The target is a type II toxin-antitoxin system PemK/MazF family toxin from Alphaproteobacteria.

Target sequence: MKRGAVVLAVVPGEYGKPRPAVVVQSNLFIPHHPSIIICPITSELQDTPISRLPVHSTKKNGLHLPSEIMIDKVIALHRKRIGPVIGALDEDTMLQLSRLLATFLGIAG

Starting nanobody, numbered sequentially along the chain: QLQLVESGGGLVQAGGSMRLSCAASRNVAYLLIGWHRQAPGKQRELVAKIVFGIIDYADSVKGRFTISRDNTKNTVYLQMNSLKVEDTAVYYCAASGWYSDHLYWGQGTQVTVSS

A model of the two together, with the target as the first chain:
């Protein structure tokens, strides 16, 4: 598992069902850190350009439906909440995601 | 389409043990799987759920019931020990996938605990 992996994860919530998520934690801290930082991925599209990044389903990313990465829902999860790797995002998508995260978190300013 | 079939229910004396099985028509390793029960005149309630390595139990069954999964058989189990009359209910297996809020339900299996 490394940054850019698409995983199934259980985000805390009413039902606790697994959903796709992309790992955004630095590769330096993934092997041993007790938590993993992810952005959830949803197929409930809102088209909100700063808080959501559209992503198409592909064989490489493991998604089955047109989706959005939820930048505004970035969260740290205990490792036990991280299930299998189902794919990976491409480099261009990860670059866009990284830029949106920096903007949303205020670290680019 | 996911199909769930419960088995293993029946009549048991209080203090006894019973194991329920939930057979799935396809791989359930990465689904949220739960056991629910509905006693006569009561609403269906969550008993236990499992997703990945995360297991949760209702307070009323903690220490007495154990949920487990055999991914090679696509089967989830509920081991019920120290059974009480109040455990009498129809037990349902339910599953939730990762793209839908829809729950898939089994037909239910009756568990009757006699004093």
């Amino acid at each position: 598992m490394k940054r850019g992996a698409v995983v199934l994860a259980v985000v805390p919530g009413e039902y606790g069902k697994p959903r796709p998520a992309v790992v955004v934690q630095s590769n330096l801290f993934i092997p041993h850190h007790p938590s993993i930082i992810i952005c959830p991925i949803t197929s409930e599209l809102q088209d909100t350009p700063i808080s959501r990044l559209p992503v198409h389903s592909t064989k490489k990313n493991g998604l089955h439906l047109p989706s959005e990465i939820m930048i505004d829902k970035v969260i740290a999860l205990h490792r036990k909440r991280i299930g299998p790797v189902i794919g990976a995002l491409d480099e261009d998508t990860m670059l866009q995601l990284s830029r949106l995260l920096a903007t949303f978190l205020g670290i680019a300013g | 389409q996911l199909q769930l079939v419960e088995s293993g229910g029946g009549l048991v004396q209080a203090g006894g043990s019973m194991r329920l099985s939930c057979a799935a028509s396809r791989n359930v390793a990465y689904l949220l799987i739960g056991w629910h029960r509905q006693a006569p005149g009561k609403q269906r309630e969550l008993v236990a759920k499992i997703v990945f390595g995360i297991i949760d139990y209702a307070d009323s069954v903690k220490g007495r019931f154990t949920i487990s999964r055999d991914n090679t058989k696509n089967t989830v189990y509920l081991q019920m020990n120290s059974l009480k009359v109040e455990d009498t209910a129809v037990y349902y297996c339910a599953a939730s996938g990762w793209y839908s809020d829809h729950l898939y339900w089994g037909q239910g299996t009756q568990v009757t605990v006699s004093s």

All structures and binding effects described here are computed predictions, not measurements.

## Design 1: position 99

Substituting Y to Q at position 99, in the binder's CDR3, leaves predicted affinity about the same. Y99 rests against target S43, H64 and L65 and hydrogen bonds to the H64 backbone. Glutamine gives up S43 but adds hydrogen bonds to target S67 and the L65 backbone, apparently an even trade. The starting nanobody remains the parent sequence.

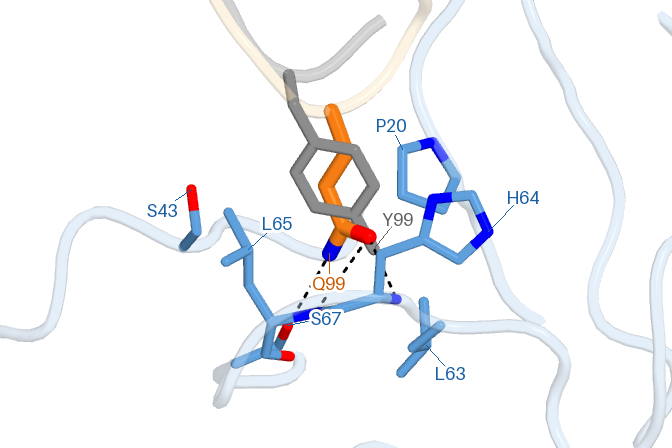
Y to Q at position 99 near target S43, H64, L65 and S67, with the old side chain gray, the new one orange and target residues blue. Here and below, any dashes link polar atoms that lie close in one sampled model; a bond that most other predictions lack is treated as absent in the text.

## Design 2: positions 52, 54 and 99

With F to Y at position 52, I to Y at position 54 and Y to M at position 99, predicted affinity is far lower. In the parent sequence, F52 of CDR2 occupies a largely nonpolar site that includes target L8, V10, P18 and I82. A hydroxyl may suit that site poorly, but the variant cannot be placed reliably, and any of the substitutions could be responsible.

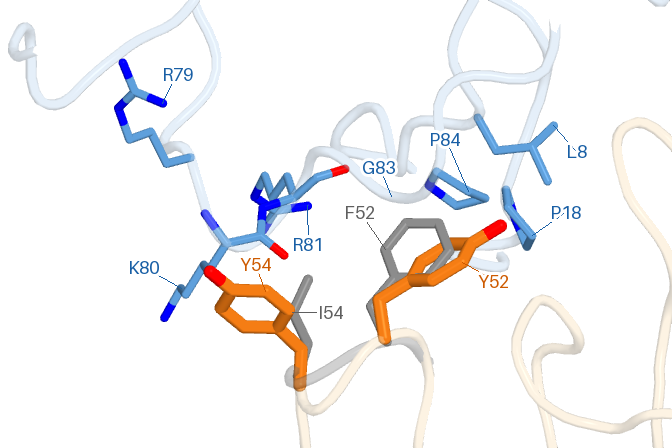
F to Y at position 52 and I to Y at position 54, overlaid on the parent pose near target L8, P18 and R81.

## Design 3: positions 51, 54 and 99

Combining V to M at position 51, I to D at position 54 and Y to F at position 99 sharply lowers predicted affinity. The binder's V51 and I54 both lie against target V10, so added length or charge could disturb this nonpolar contact. No dependable bound structure is available to test that reading.

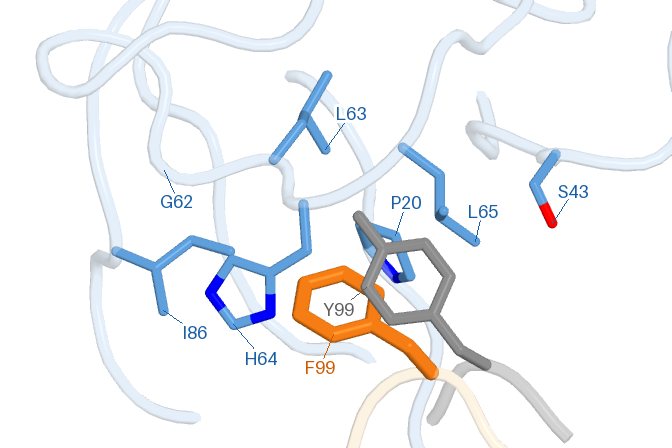
Y to F at position 99, with target S43, H64 and L65.

## Design 4: position 52

On its own, F to Q at position 52 gives far lower predicted affinity. The variant's binding geometry is uncertain, but a polar amide is probably a poor replacement for a ring nestled among target L8, V10, P18 and I82.

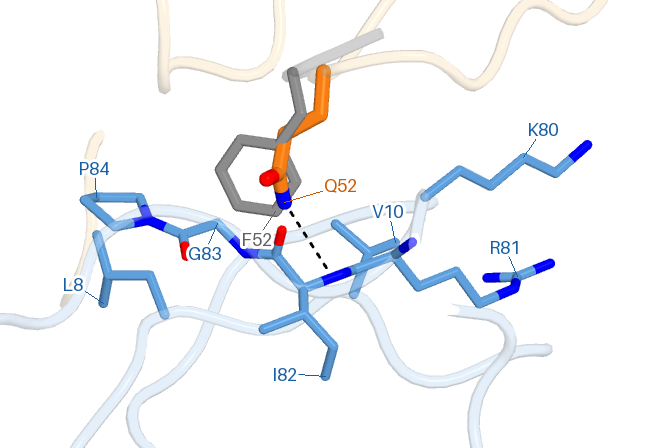
F to Q at position 52 among target L8, V10, I82 and P84.

## Design 5: position 54

When the only substitution is I to E at position 54, predicted affinity is lower. I54 contacts target V10 and R81. Glutamate could in principle pair with the arginine, but no trustworthy complex emerges, and the result suggests that nonpolar contact is worth more here than a complementary charge.

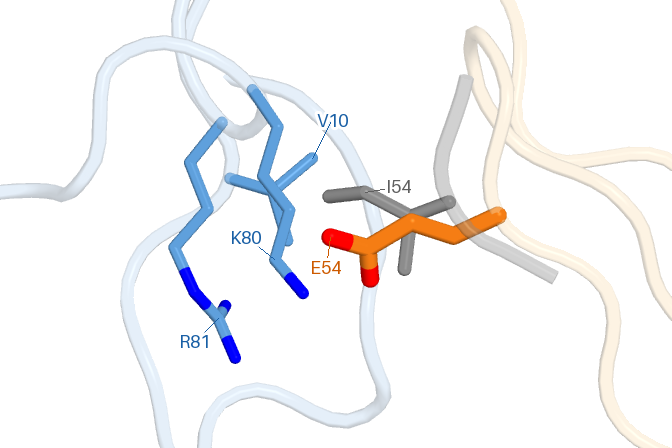
I to E at position 54 beside target V10, K80 and R81.

## Design 6: position 52

Changing F to M at position 52 lowers predicted affinity, though less than glutamine does. The new contacts cannot be assigned with confidence. Since methionine is nonpolar but flexible, the comparison suggests that the site around target L8 and V10 rewards both hydrophobicity and the flat, rigid shape of phenylalanine.

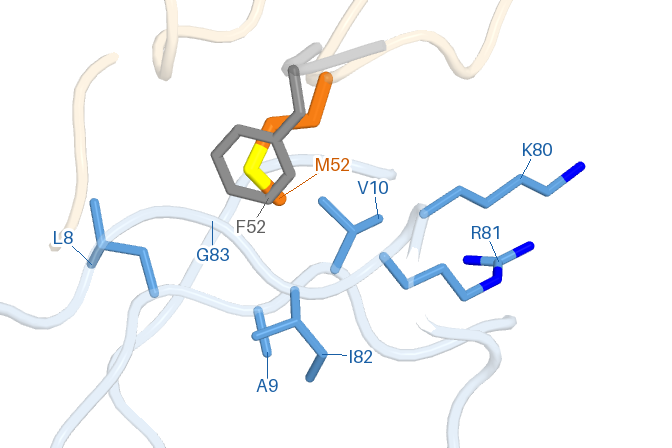
F to M at position 52, with target L8, A9, V10 and I82.

## Design 7: position 96

With S to K at position 96, in CDR3, predicted affinity is far higher, and this design becomes the parent sequence. Serine only grazes target K17, and lysine only grazes K17 and P18, so direct contact does not explain the gain.

Elsewhere, binder Y30 reaches target I86, binder W98 reaches target P18, and binder G53 forms a backbone-to-backbone hydrogen bond with target K80. Binder L32, V51 and F52 lose contact with target K17, P18 and R81, respectively. The lysine may therefore act indirectly, by changing how the loops settle on the target.

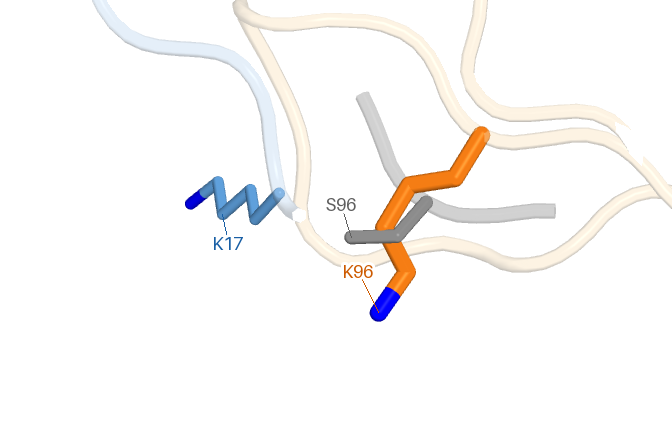
S to K at position 96 near target K17.

## Design 8: positions 52 and 99

Pairing F to E at position 52 with Y to H at position 99 makes predicted affinity far lower. Y99 now only brushes target H64 in the parent sequence, whereas F52 still fills its nonpolar site. A charge in that site is the likelier cause, although the substitutions are not separated and the variant has no reliable placement.

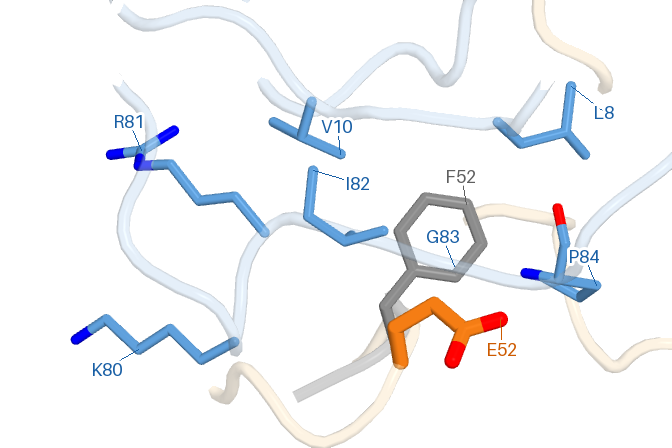
F to E at position 52, overlaid on the parent pose near target L8, V10 and I82.

## Design 9: positions 54 and 101

After I to D at position 54 and D to E at position 101, predicted affinity is lower. E101 preserves the salt bridge to target K17. D54 gains one with target R81 but gives up isoleucine's packing against V10, K80 and R81. In line with design 5, an acid seems not to repay the loss of an aliphatic side chain.

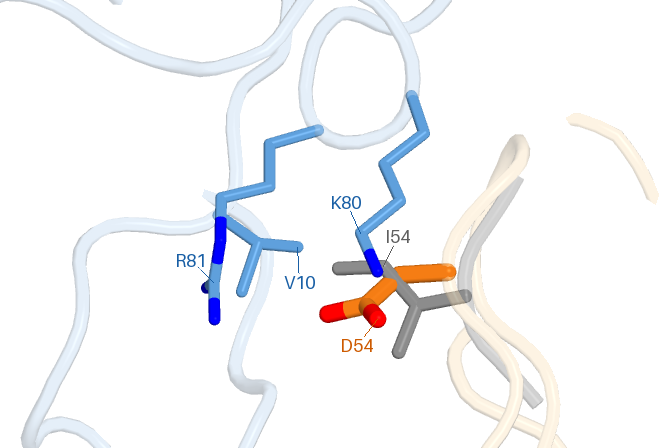
I to D at position 54, with target V10, K80 and R81.

## Design 10: positions 29 and 49

Together, A to M at position 29 and K to V at position 49 yield much lower predicted affinity. M29 makes fuller contact with target P84 than alanine does, while V49 loses the lysine's faint contact with target Y15. These small differences do not account for so large a drop.

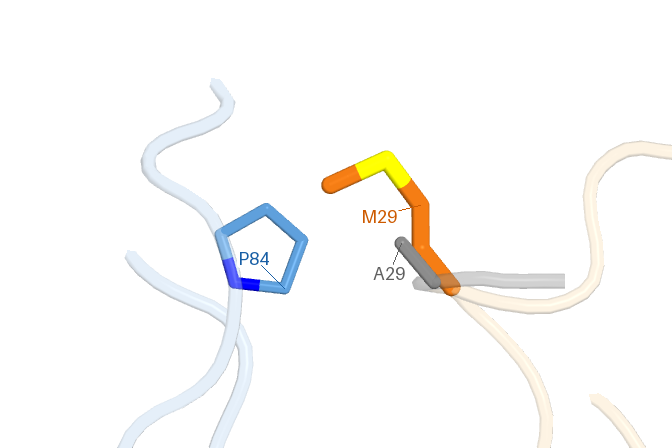
A to M at position 29 beside target P84.

## Design 11: position 54

Substituting I to L at position 54 leaves predicted affinity essentially unchanged, and the parent sequence is retained. Leucine meets target V10, K80 and R81 as isoleucine does, which suggests that aliphatic character matters more here than where the side chain branches.

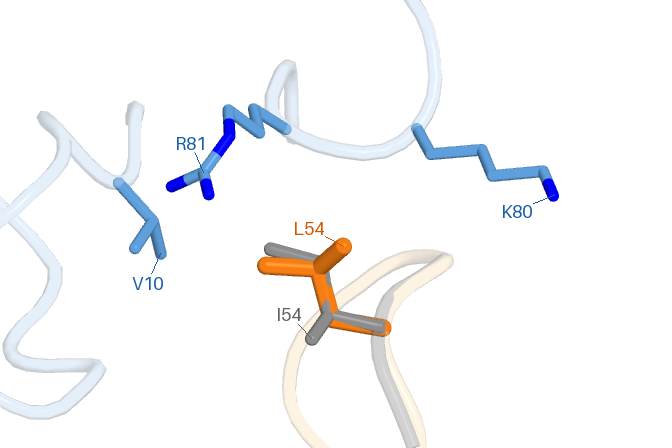
I to L at position 54 near target V10, K80 and R81.

## Design 12: positions 54 and 97

For I to Q at position 54 with G to L at position 97, predicted affinity is far lower. Q54 keeps target K80 and R81 but loses V10, and L97 lacks even the glycine's slight contact with target P18. Polarity at 54 or bulk within CDR3 could each contribute.

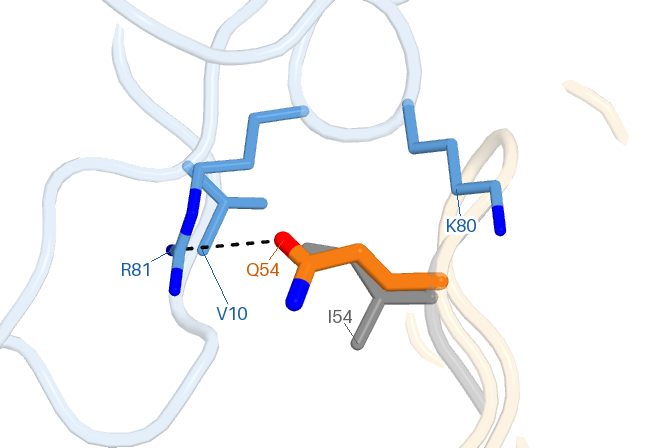
I to Q at position 54, with target V10, K80 and R81.

## Design 13: position 29

The substitution A to Y at position 29, in CDR1, results in lower predicted affinity. Alanine scarcely reaches target P84, whereas tyrosine lies against G83 and P84. Added contact thus brings no benefit, perhaps because a large residue here disturbs binder Y30 and F52, which also use target P84.

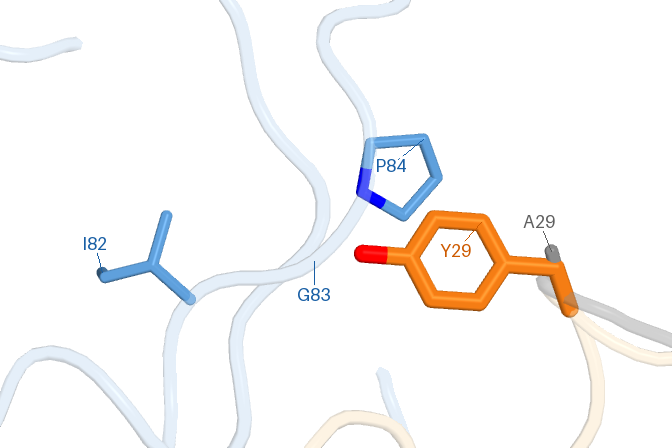
A to Y at position 29 beside target I82, G83 and P84.

## Design 14: positions 54 and 99

With I to L at position 54 and Y to D at position 99, predicted affinity is higher, and both enter the parent sequence. L54 keeps the isoleucine's contacts, while D99 sits against target H64, which tyrosine only brushed. Because leucine alone is neutral in design 11, the gain probably comes from aspartate, whose small, acidic side chain may better suit the histidine.

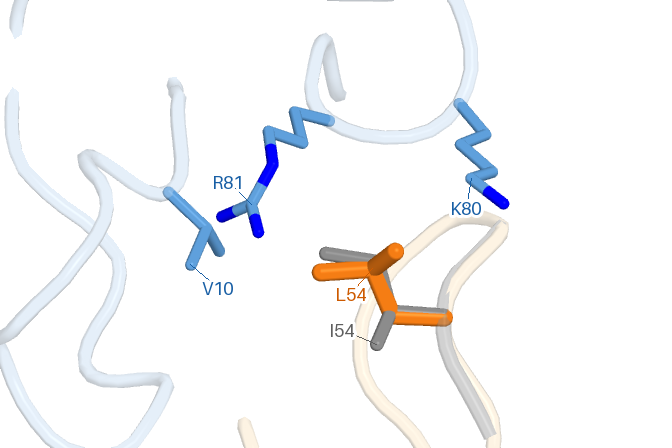
I to L at position 54 alongside target V10, K80 and R81.

## Design 15: positions 52 and 98

Introducing F to W at position 52 and W to N at position 98 greatly lowers predicted affinity. In the parent sequence, W98 spans target L8, P18, P20, H64 and I86. Asparagine is probably too small and polar to cover that surface, and tryptophan may overfill the F52 site, but no credible complex is available to distinguish these effects.

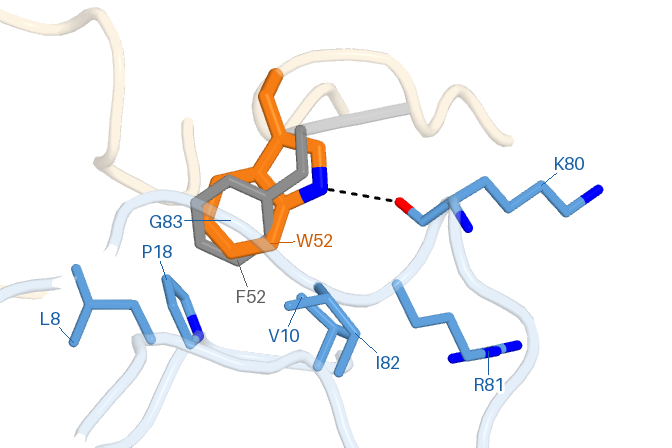
F to W at position 52 among target L8, V10, P18 and I82.

## Design 16: positions 30, 51 and 52

The combination of Y to R at position 30, V to M at position 51 and F to W at position 52 has far lower predicted affinity. The original residues cover a nonpolar surface that includes target L8, V10, P18, P84 and I86; where their replacements lie is uncertain. W52 is shared with design 15, which casts suspicion on it without isolating it.

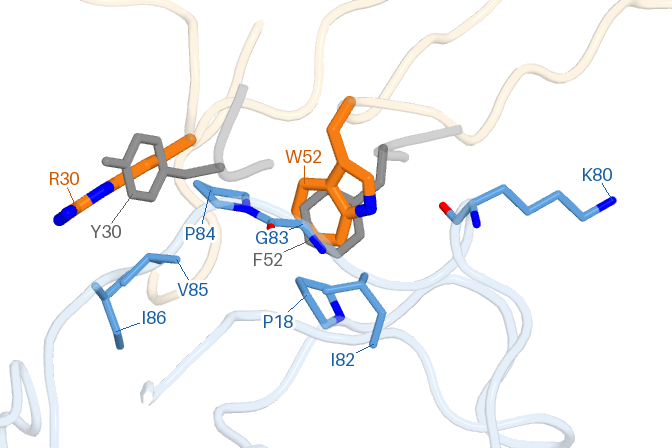
F to W at position 52 and Y to R at position 30, with target P18, I82, P84 and I86.

## Design 17: positions 30, 98 and 100

With Y to F at position 30, W to Y at position 98 and S to Y at position 100, predicted affinity is about level, so the parent sequence stands. F30 retains target L8, P84 and I86. Y98 loses target P18 but keeps the other contacts and hydrogen bonds to the H64 backbone, while Y100 finds no lasting partner. Positions 30 and 98 appear to tolerate other aromatic rings.

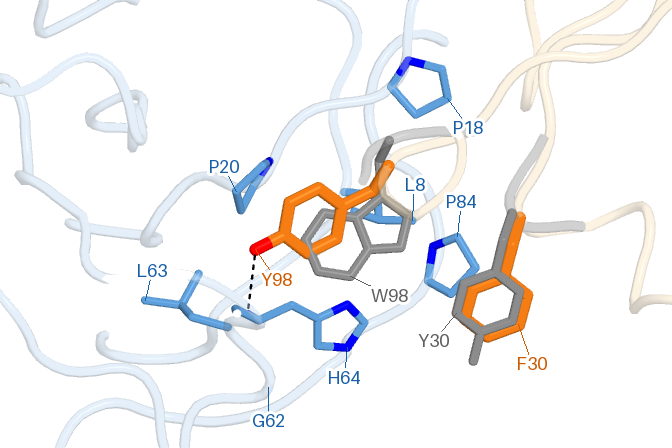
W to Y at position 98 and Y to F at position 30, with target L8, P20, H64 and P84.

## Design 18: positions 28, 97 and 103

Substituting V to P at position 28, G to A at position 97 and L to E at position 103 gives higher predicted affinity, and all three are carried forward. Positions 28 and 103 make no persistent target contact before or after, and A97 only skims target K17. Binder S100, however, gains a backbone hydrogen bond to K17. Proline and alanine restrict backbone motion and may steady the loops, but no single substitution can be credited.

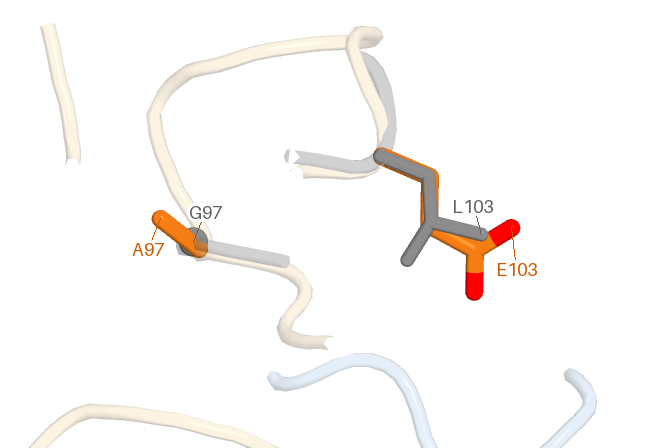
G to A at position 97 and L to E at position 103, with no target residue close enough to be drawn.

## Design 19: position 32

Changing L to A at position 32 makes little difference to predicted affinity and is not adopted. The residue's contact moves from target G16 to P18, while binder V51 loses target P18 and binder L54 loses target V10. None of these contacts seems indispensable by itself.

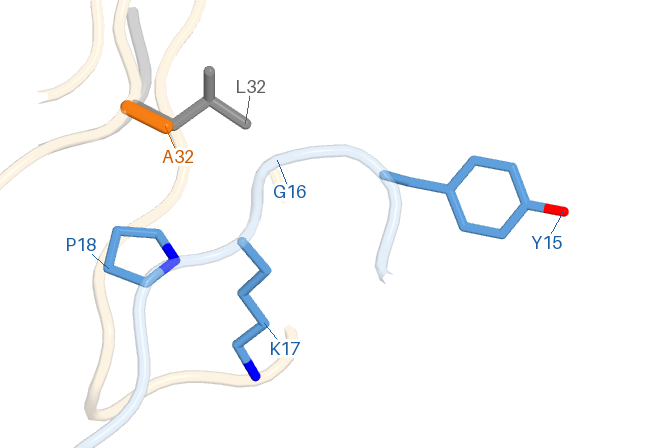
L to A at position 32 near target Y15, G16, K17 and P18.

## What the predictions favor

Design 18 is the best overall, with a confidently modelled interface and far higher predicted affinity than the starting nanobody. Its new residues are P28, L54, K96, A97, D99 and E103.

Final sequence: QLQLVESGGGLVQAGGSMRLSCAASRNPAYLLIGWHRQAPGKQRELVAKIVFGLIDYADSVKGRFTISRDNTKNTVYLQMNSLKVEDTAVYYCAAKAWDSDHEYWGQGTQVTVSS

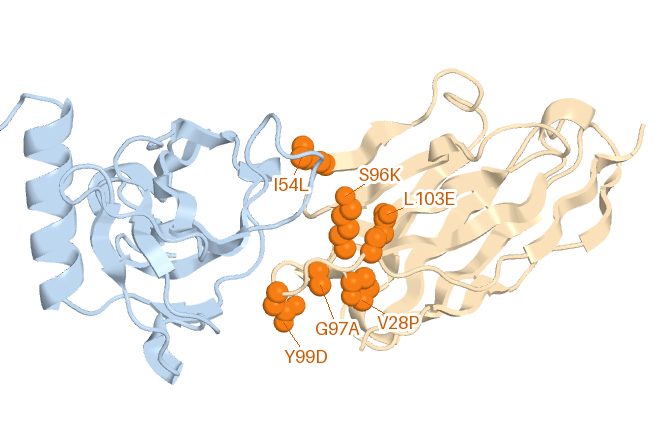
The final complex, with the target pale blue, the binder pale orange and side chains that differ from the start as orange spheres.

The predictions favor a binder that covers the target's nonpolar surface with aromatic rings. Binder F52, set among target L8, V10, P18 and I82, appears especially demanding, since every design that replaces it has lower predicted affinity. Binder Y30 and W98 extend the coverage to target I86 and its surroundings, and phenylalanine and tyrosine, respectively, are tolerated in their place. Position 54 is best served by leucine or isoleucine, despite the nearby target K80 and R81.

Around this core, the favored design has backbone hydrogen bonds from binder G53 to target K80 and from binder S100 to target K17, a salt bridge from binder D101 to K17, and binder D99 against target H64. Lysine at position 96 and the combination of P28, A97 and E103 are also favored, probably for indirect reasons. The predictions argue against polar or flexible replacements for F52, acidic residues at position 54 and bulky residues at position 29. They also disfavor a small polar residue at 98 or a large one at 97, although these appear only alongside other substitutions.